The target is a DUF2007 domain-containing protein from Polaribacter: MNETYTKVFTDNAILVNRLYSLLSEAGIDARISDRVESARLGGFGVPVNSVELFIFKKDVEKAEPIIAAYKLEINS

The starting binder is an antibody Fv, numbered sequentially along each chain: VH: QVQLVQSGAEVKKPGASVKVSCKGSGYTSTFLLMHWVRQAPGQRLEWIGEIFVVIAQTKYNQKFKGRVTLTVDISASTAYMELSSLRSEDTAVYYCARDNGPQFGLRTLAIWGQGTLVTVSS VL: DVVMTQSPLSLPVTPGEPASISCRSSQSLVDSNGNNYLNWYLQKPGQSPQLLIYGASNRASGVPDRFSGSGSGTDFTLKISRVEAEDVGVYYCMQNLQRPFTFGQGTKVEIK

Predicted complex (target, then binder):
């Protein structure tokens, strides 16, 4: 079903929020899932690279080139 | 290390078109967003528009809509701005600009090309 | 369009003295998360603009700590704690909250 979310990216909050903003600029609705709740229950701070980004399945094809370019930029 | 290198100065007559290039260097990654800004002599900076490079999505300042076209050649790491139906008031230095990574946000205009003078005279 | 208004438009300074530039927007530049969409740029004579401050108060990489930004909403200030000769040029504020992005008139800082 096209209204189903799928995970497309996981990293720290700064990098995830920037990709969220990029996808929003392209008209792609996204949701951020912060794993802080799980880490907080375990008595530790926020794990590095624990923030997850989800988009609707219908948007994956449009998002793929954006996400690929973003990964190249952040690894350069 | 990202650098933006623009094409050279242009002299045009009213009614002509000009196409300014902006080539990225310093690494091979695709630009995400490229902005264009101009500055007429003695005037403030003026945002022309932007292109979301990998999807070729453009957004224009309404002042220029209909006369400006932003494009990109991803394989050449080069963005282009074409301005048509030139008038004397289009005489300006034209700049390309982009952000400098995740910390600065998408709209920061942190890295600028050297500028391209376009002179429109009869 | 959001109108950006700078004052003063001309600012003669003596090296070693502080300088302060005001920028006002016709609409609030703060989002619901408290982020301000206000940048400061310096254009030195014959050069491209360079980013000094982003998000109203964050110094860009390589910018000396004598530059600081403050303010929120519609009123913003750029301060130079001790002006140096290399700081001459035109300073611009820019809002990047909504398109078209718009710049202030510029403040020309020069050594008197």
């Amino acid at each position: 079903m096209n209204e189903t979310y799928t995970k497309v990216f996981t990293d720290n909050a700064i990098l995830v929020n920037r990709l969220y903003s990029l996808l929003s600029e392209a008209g792609i609705d996204a949701r951020i899932s912060d794993r802080v709740e799980s880490a907080r229950l375990g008595g530790f701070g926020v794990p590095v690279n624990s923030v997850e980004l989800f988009i609707f399945k219908k948007d994956v094809e449009k998002a793929e080139p954006i996400i690929a370019a973003y990964k190249l930029e952040i690894n350069s | 290390q990202v650098q933006l290198v623009q094409s050279g100065a242009e002299v045009k007559k009213p009614g002509a078109s000009v196409k300014v290039s902006c080539k990225g260097s310093g690494y091979t990654s695709t630009f995400l967003l490229m902005h264009w800004v101009r500055q007429a002599p003695g005037q403030r900076l003026e945002w022309i528009g932007e292109i979301f490079v990998v999807i070729a999505q453009t957004k224009y300042n309404q002042k220029f809509k209909g006369r400006v076209t932003l494009t990109v050649d991803i394989s050449a790491s080069t963005a282009y701005m074409e301005l048509s139906s030139l008038r004397s008031e289009d005489t300006a230095v034209y700049y390309c600009a982009r952000d400098n990574g995740p910390q600065f946000g998408l709209r920061t205009l942190a890295i600028w090309g050297q500028g391209t003078l376009v002179t429109v005279s009869s | 369009d959001v109108v950006m208004t700078q004052s003063p438009l001309s600012l003669p300074v003596t090296p070693g003295e502080p300088a302060s530039i005001s920028c006002r927007s016709s609409q609030s530049l703060v989002d619901s998360n408290g982020n301000n969409y206000l940048n400061w740029y310096l254009q030195k004579p014959g050069q491209s603009p360079q980013l000094l401050i982003y998000g109203a108060s964050n110094r860009a990489s390589g910018v000396p700590d004598r530059f600081s930004g403050s303010g929120s909403g519609t009123d913003f200030t750029l301060k130079i704690s001790r002006v140096e000769a290399e700081d001459v040029g035109v300073y611009y504020c820019m809002q990047n909250l909504q398109r078209p992005f718009t710049f202030g008139q510029g403040t020309k800082v020069e050594i008197k």

The site is largely helical, with hydrophobic target residues Leu22, Ile66, Ala69 and Tyr70 alongside charged Arg18, Glu25 and Glu73. All structures and binding effects here are computed, not observed. Each variant is built on and compared with the template, the best design so far.

## Heavy-chain F52N/R107H

What does F52N/R107H do, given that Phe52 contacts target Leu22, Glu25, Ala26 and Ile66, and Arg107 forms a salt bridge with Glu25? By the model, binding becomes far less likely. No reliable pose emerges, perhaps because aromatic packing and a positive charge disappear together.

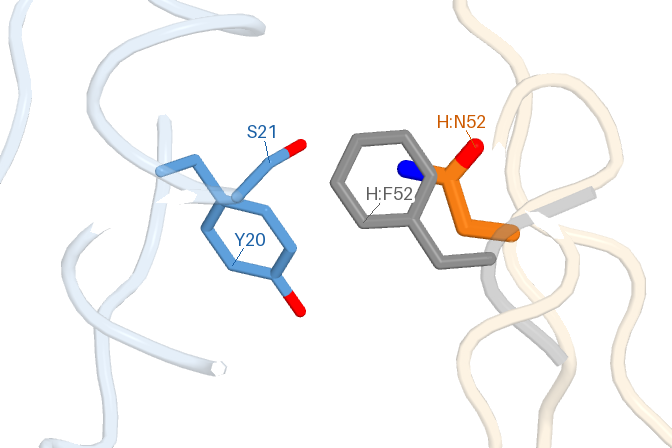
Heavy-chain F52N is overlaid on the new pose near target Tyr20 and Ser21, with the old side chain gray, the new orange and target residues blue. In every panel, a dashed line is a polar contact in that particular model; the text counts only contacts that most of the models share.

## Heavy-chain R98D/L106W

How does R98D/L106W fare, when Arg98 pairs with target Glu73 and Leu106 lies against target Arg18, Ser21, Leu22 and Glu25? The model rates it less likely to bind and leaves its placement uncertain. Aspartate may repel Glu73, or tryptophan may be too bulky.

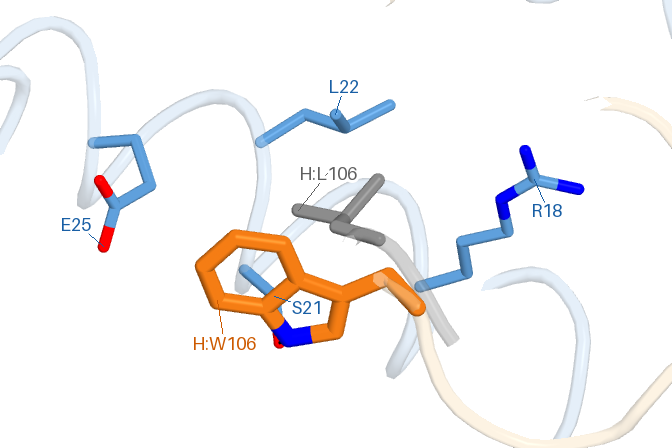
Heavy-chain L106W appears with target Arg18, Ser21, Leu22 and Glu25.

## Heavy-chain T30W/I55Y

What if T30W/I55Y enlarges Thr30, which grazes target Ala69, and Ile55, which rests on target Ile66? Binding is predicted to be much less likely. Without a dependable pose, either ring could be responsible.

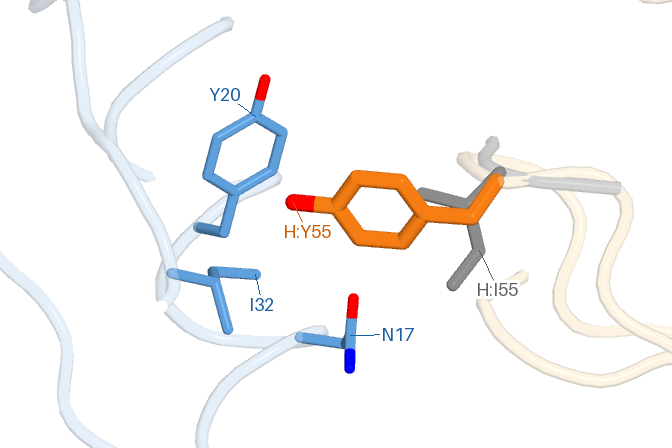
Heavy-chain I55Y is shown near target Asn17, Tyr20 and Ile32.

## Heavy-chain I55Y

What about I55Y alone, changing just that contact with target Ile66? This too is far less likely to bind in the model, with no settled pose. Tyrosine suffices for the loss, possibly by crowding the helix.

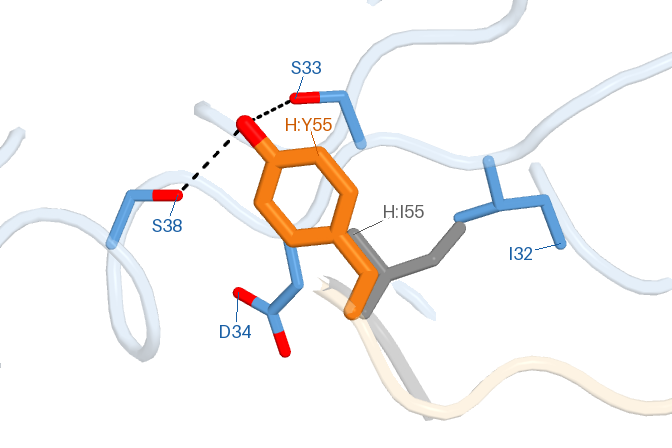
Heavy-chain I55Y appears near target Ile32, Ser33, Asp34 and Ser38.

## Heavy-chain G101F

What happens when G101F adds a side chain to Gly101, which only brushes target Arg18? The model finds binding more likely, and this variant becomes the template. The ring lies against target Arg18 and Leu22, probably covering nonpolar surface that glycine cannot reach.

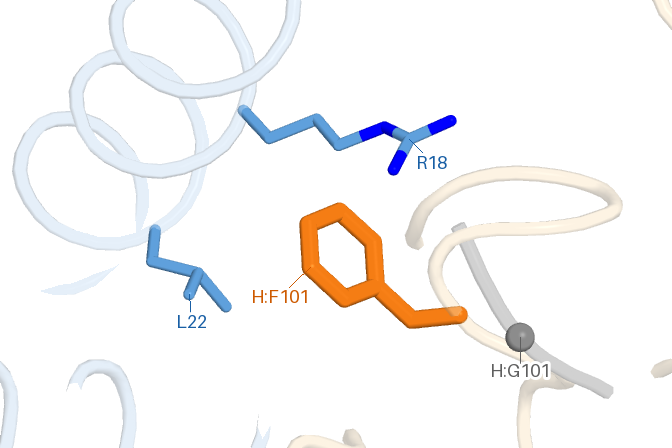
Heavy-chain G101F is shown with target Arg18 and Leu22.

## Heavy-chain T30I/F101H

How does T30I/F101H fare, replacing that ring on target Arg18 and Leu22 and a threonine skimming target Ala69 and Glu73? It is more likely to bind, by the model, and both mutations are kept.

Ile30 makes no lasting contact and His101 only grazes target Glu73 and Ile74, so their own contacts do not explain the gain. Packing changes elsewhere may contribute: heavy-chain Leu33 reaches target Leu22, for example, although heavy-chain Phe52 leaves target Glu25 and Ala26.

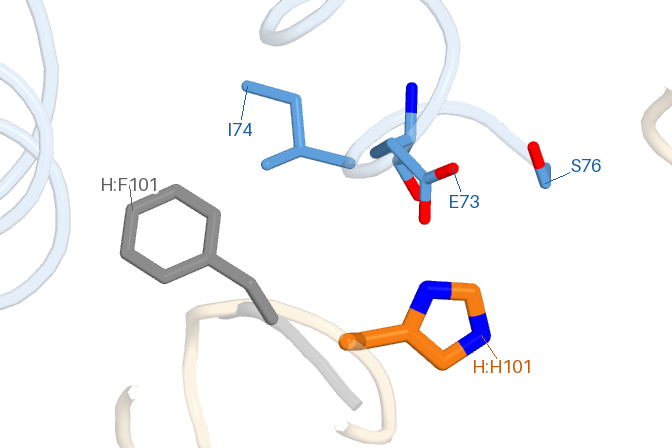
Heavy-chain F101H appears with target Glu73, Ile74 and Ser76.

## Heavy-chain Q57L/P102T

Gln57 hydrogen-bonds to the backbone of target Glu25, while Pro102 bonds through its own backbone to target Arg18 and contacts Tyr70, Glu73 and Ile74. What does Q57L/P102T do? It makes modelled binding far less likely. Leu57 and Thr102 merely brush target Glu25 and Arg18, respectively, suggesting that the lost bonds or proline packing matter.

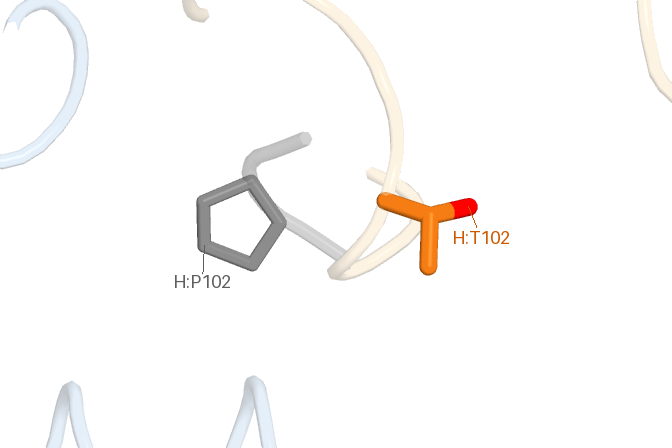
Heavy-chain P102T has no target residue close enough to draw.

## Heavy-chain F31L/L32Y

What comes of F31L/L32Y, when Phe31 hardly reaches target Glu73 and Leu32 contacts target Leu22, Ala69, Tyr70 and Glu73? Binding is predicted to be more likely, making this the template. The pose shifts: Leu31 settles against target Leu22, Ile66, Ala69 and Tyr70, Tyr32 has no stable contact, and heavy-chain Ser29 hydrogen-bonds to target Glu73. Leucine may fit this hydrophobic patch better from its new position.

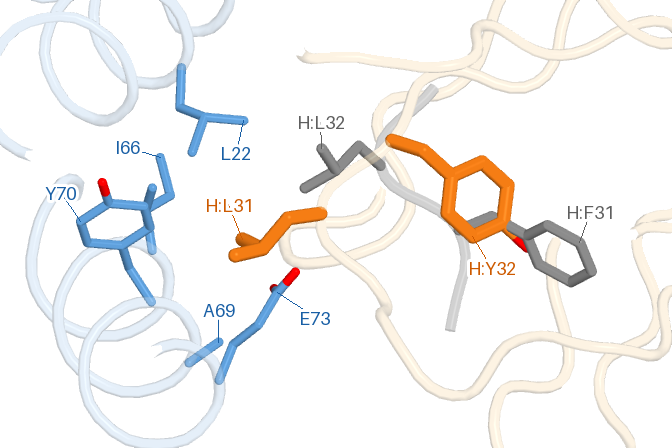
Heavy-chain F31L/L32Y is shown with target Leu22, Ile66, Ala69, Tyr70 and Glu73.

## Heavy-chain Q57L/L106F

Gln57 now touches target Ala26 and hydrogen-bonds to target Lys62 and the Glu25 backbone, while Leu106 covers target Ser21, Leu22 and Glu25. How does Q57L/L106F compare? The model makes it less likely to bind. Phe106 keeps the same partners and Leu57 keeps target Ala26, so glutamine's missing hydrogen bonds are a plausible cause.

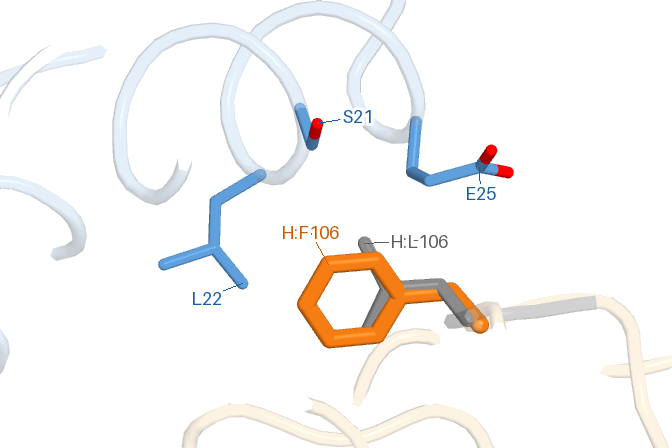
Heavy-chain L106F appears with target Ser21, Leu22 and Glu25.

## Light-chain R99H

What does R99H do where Arg99 forms a salt bridge with target Glu25? Predicted binding is about as likely as before, and the template stays. Histidine scarcely reaches Glu25, but heavy-chain Arg107 may supply enough positive charge there.

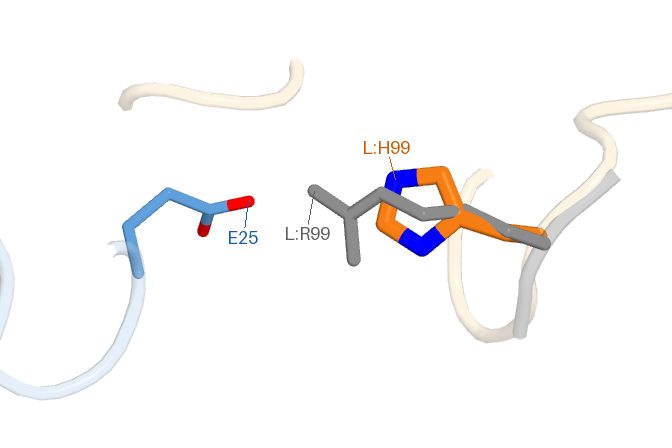
Light-chain R99H is shown with target Glu25.

## Heavy-chain I30T/L106G

What if I30T/L106G shrinks Ile30, on target Ala69, and Leu106, on target Ser21, Leu22 and Glu25? By the model, binding is less likely. Thr30 only skims Ala69 and Gly106 holds no steady contact, so reduced nonpolar packing probably explains the decline.

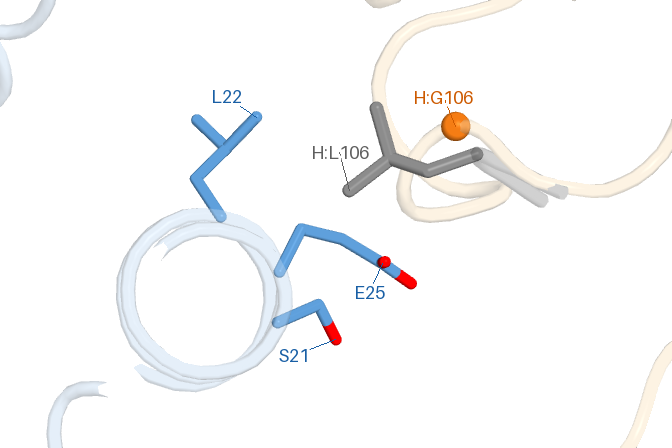
Heavy-chain L106G appears with target Ser21, Leu22 and Glu25.

## Heavy-chain L31Y/F52V

How does L31Y/F52V fare, with Leu31 occupying the target's hydrophobic patch and Phe52 covering target Leu22, Glu25 and Ala26? The model judges it far less likely to bind and cannot place it reliably. Tyrosine may overfill one space while valine underfills the other.

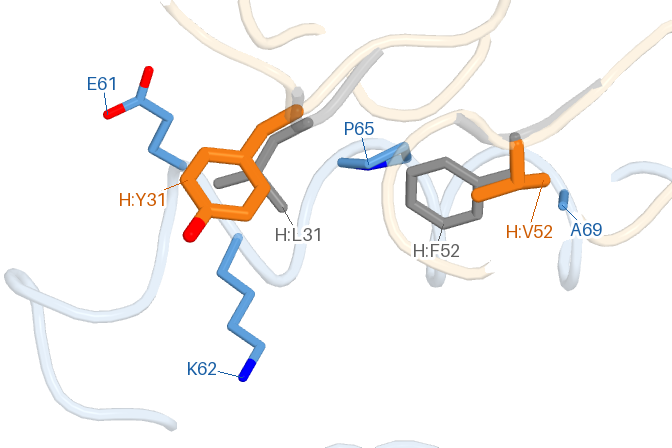
Heavy-chain L31Y/F52V is shown near target Glu61, Lys62, Pro65 and Ala69.

## Heavy-chain L31H/L106Y

What about L31H/L106Y, which replaces two leucines that both touch target Leu22? Predicted binding becomes much less likely, and the pose is unresolved. More polar rings may suit this nonpolar surface poorly, though neither mutation is tested alone.

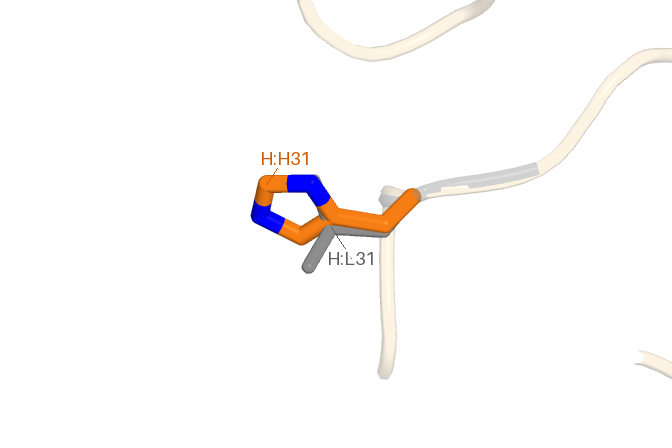
Heavy-chain L31H has no target residue within drawing range.

## Heavy-chain F52E/R107K

Phe52 sits on target Leu22, Glu25 and Ala26, and Arg107 pairs with that glutamate, so what does F52E/R107K do? The variant is far less likely to bind, by the model, and lacks a clear pose. Lysine preserves the charge, so suspicion falls on trading a hydrophobic ring for an acid beside target Glu25.

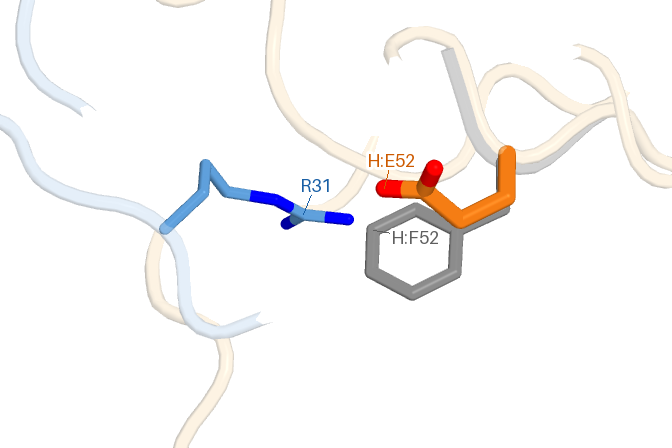
Heavy-chain F52E appears near target Arg31.

## Heavy-chain I55W

What happens when I55W replaces Ile55, now against target Pro65 and Ile66? The computed likelihood of binding falls sharply, with no trustworthy pose. Like tyrosine, tryptophan is probably too large here.

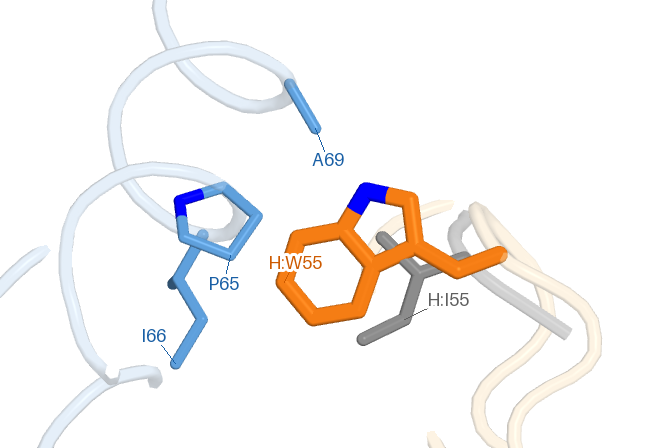
Heavy-chain I55W is shown with target Pro65, Ile66 and Ala69.

## Heavy-chain K59Y, light-chain R99N

What does K59Y/R99N do around target Glu25, which heavy-chain Lys59 brushes and light-chain Arg99 holds by a salt bridge? Binding is far less likely in the model, and placement is uncertain. Since light-chain R99H is tolerated, the cause may be the particular replacements or the loss of both positive charges.

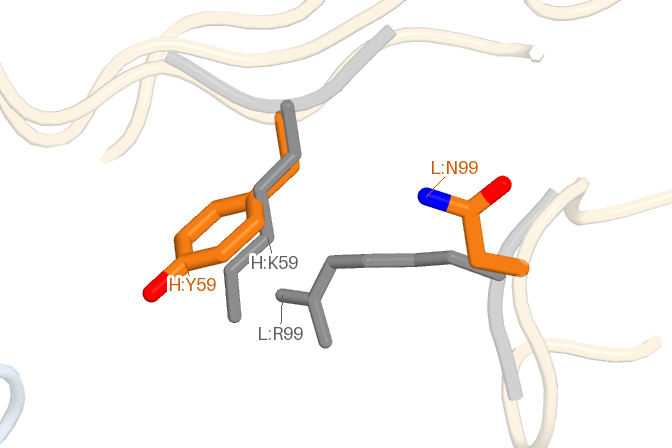
Light-chain R99N and heavy-chain K59Y appear with no target residue nearby.

## Heavy-chain I55Y on the current template

How does I55Y fare now that Ile55 touches target Pro65 as well as Ile66? The model again finds binding far less likely, without a firm pose. The altered interface apparently still lacks room for a ring.

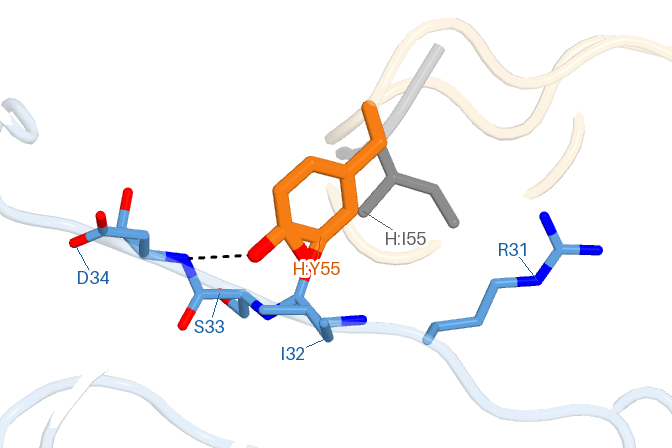
Heavy-chain I55Y is shown near target Arg31, Ile32, Ser33 and Asp34.

## Heavy-chain L31I/R107Y

What if L31I/R107Y changes Leu31 in the target's hydrophobic patch and Arg107 at its salt bridge with target Glu25? Binding is predicted to be much less likely. Ile31 keeps most partners but trades target Tyr70 for Glu73, while Tyr107 touches and hydrogen-bonds to Glu25. A neutral bond may not replace the charge pair, and isoleucine's branching may also disturb the fit.

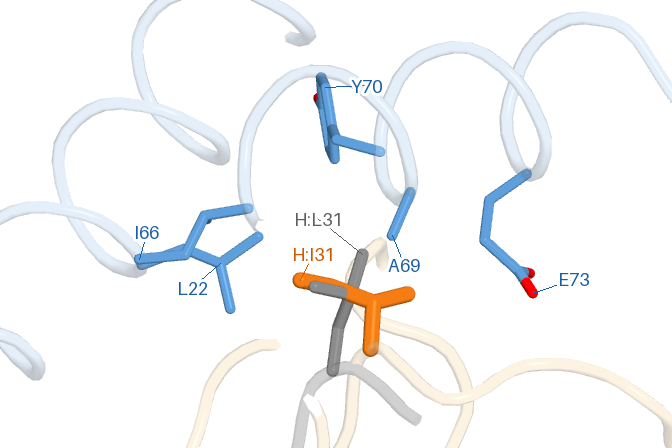
Heavy-chain L31I appears with target Leu22, Ile66, Ala69, Tyr70 and Glu73.

## What the target wants

Which design ranks highest? It carries heavy-chain T30I/F31L/L32Y/G101H, has a confidently predicted interface, and by the model is far more likely to bind than the start.

Its sequence is: VH: QVQLVQSGAEVKKPGASVKVSCKGSGYTSILYLMHWVRQAPGQRLEWIGEIFVVIAQTKYNQKFKGRVTLTVDISASTAYMELSSLRSEDTAVYYCARDNHPQFGLRTLAIWGQGTLVTVSS VL: DVVMTQSPLSLPVTPGEPASISCRSSQSLVDSNGNNYLNWYLQKPGQSPQLLIYGASNRASGVPDRFSGSGSGTDFTLKISRVEAEDVGVYYCMQNLQRPFTFGQGTKVEIK

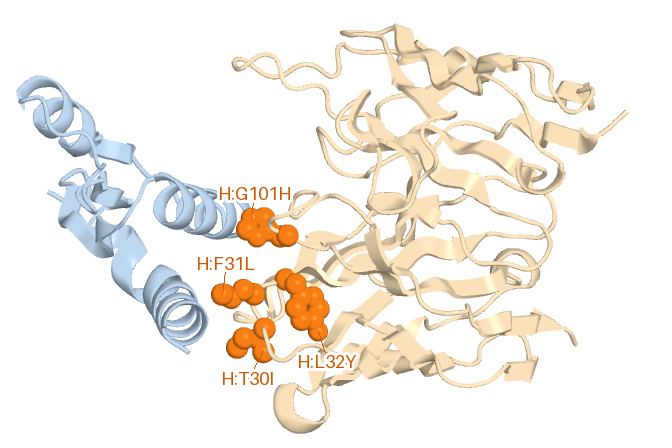
The whole complex shows the target pale blue, the binder pale orange and side chains differing from the start as orange spheres.

The predictions favor fitted hydrophobic side chains on the heavy chain: Leu31 against target Leu22, Ile66, Ala69 and Tyr70, Phe52 and Leu106 around target Leu22, and Ile55 on target Pro65 and Ile66. At target Glu25, they favor hydrogen bonding from heavy-chain Gln57 and positive charge from heavy-chain Arg107, while light-chain Arg99 can give way to histidine.

They most clearly disfavor large aromatics at heavy-chain position 55. Paired mutations also suggest avoiding polar rings at heavy-chain position 31, small or polar residues at 52, glycine at 106, and stripping positive charge from around target Glu25.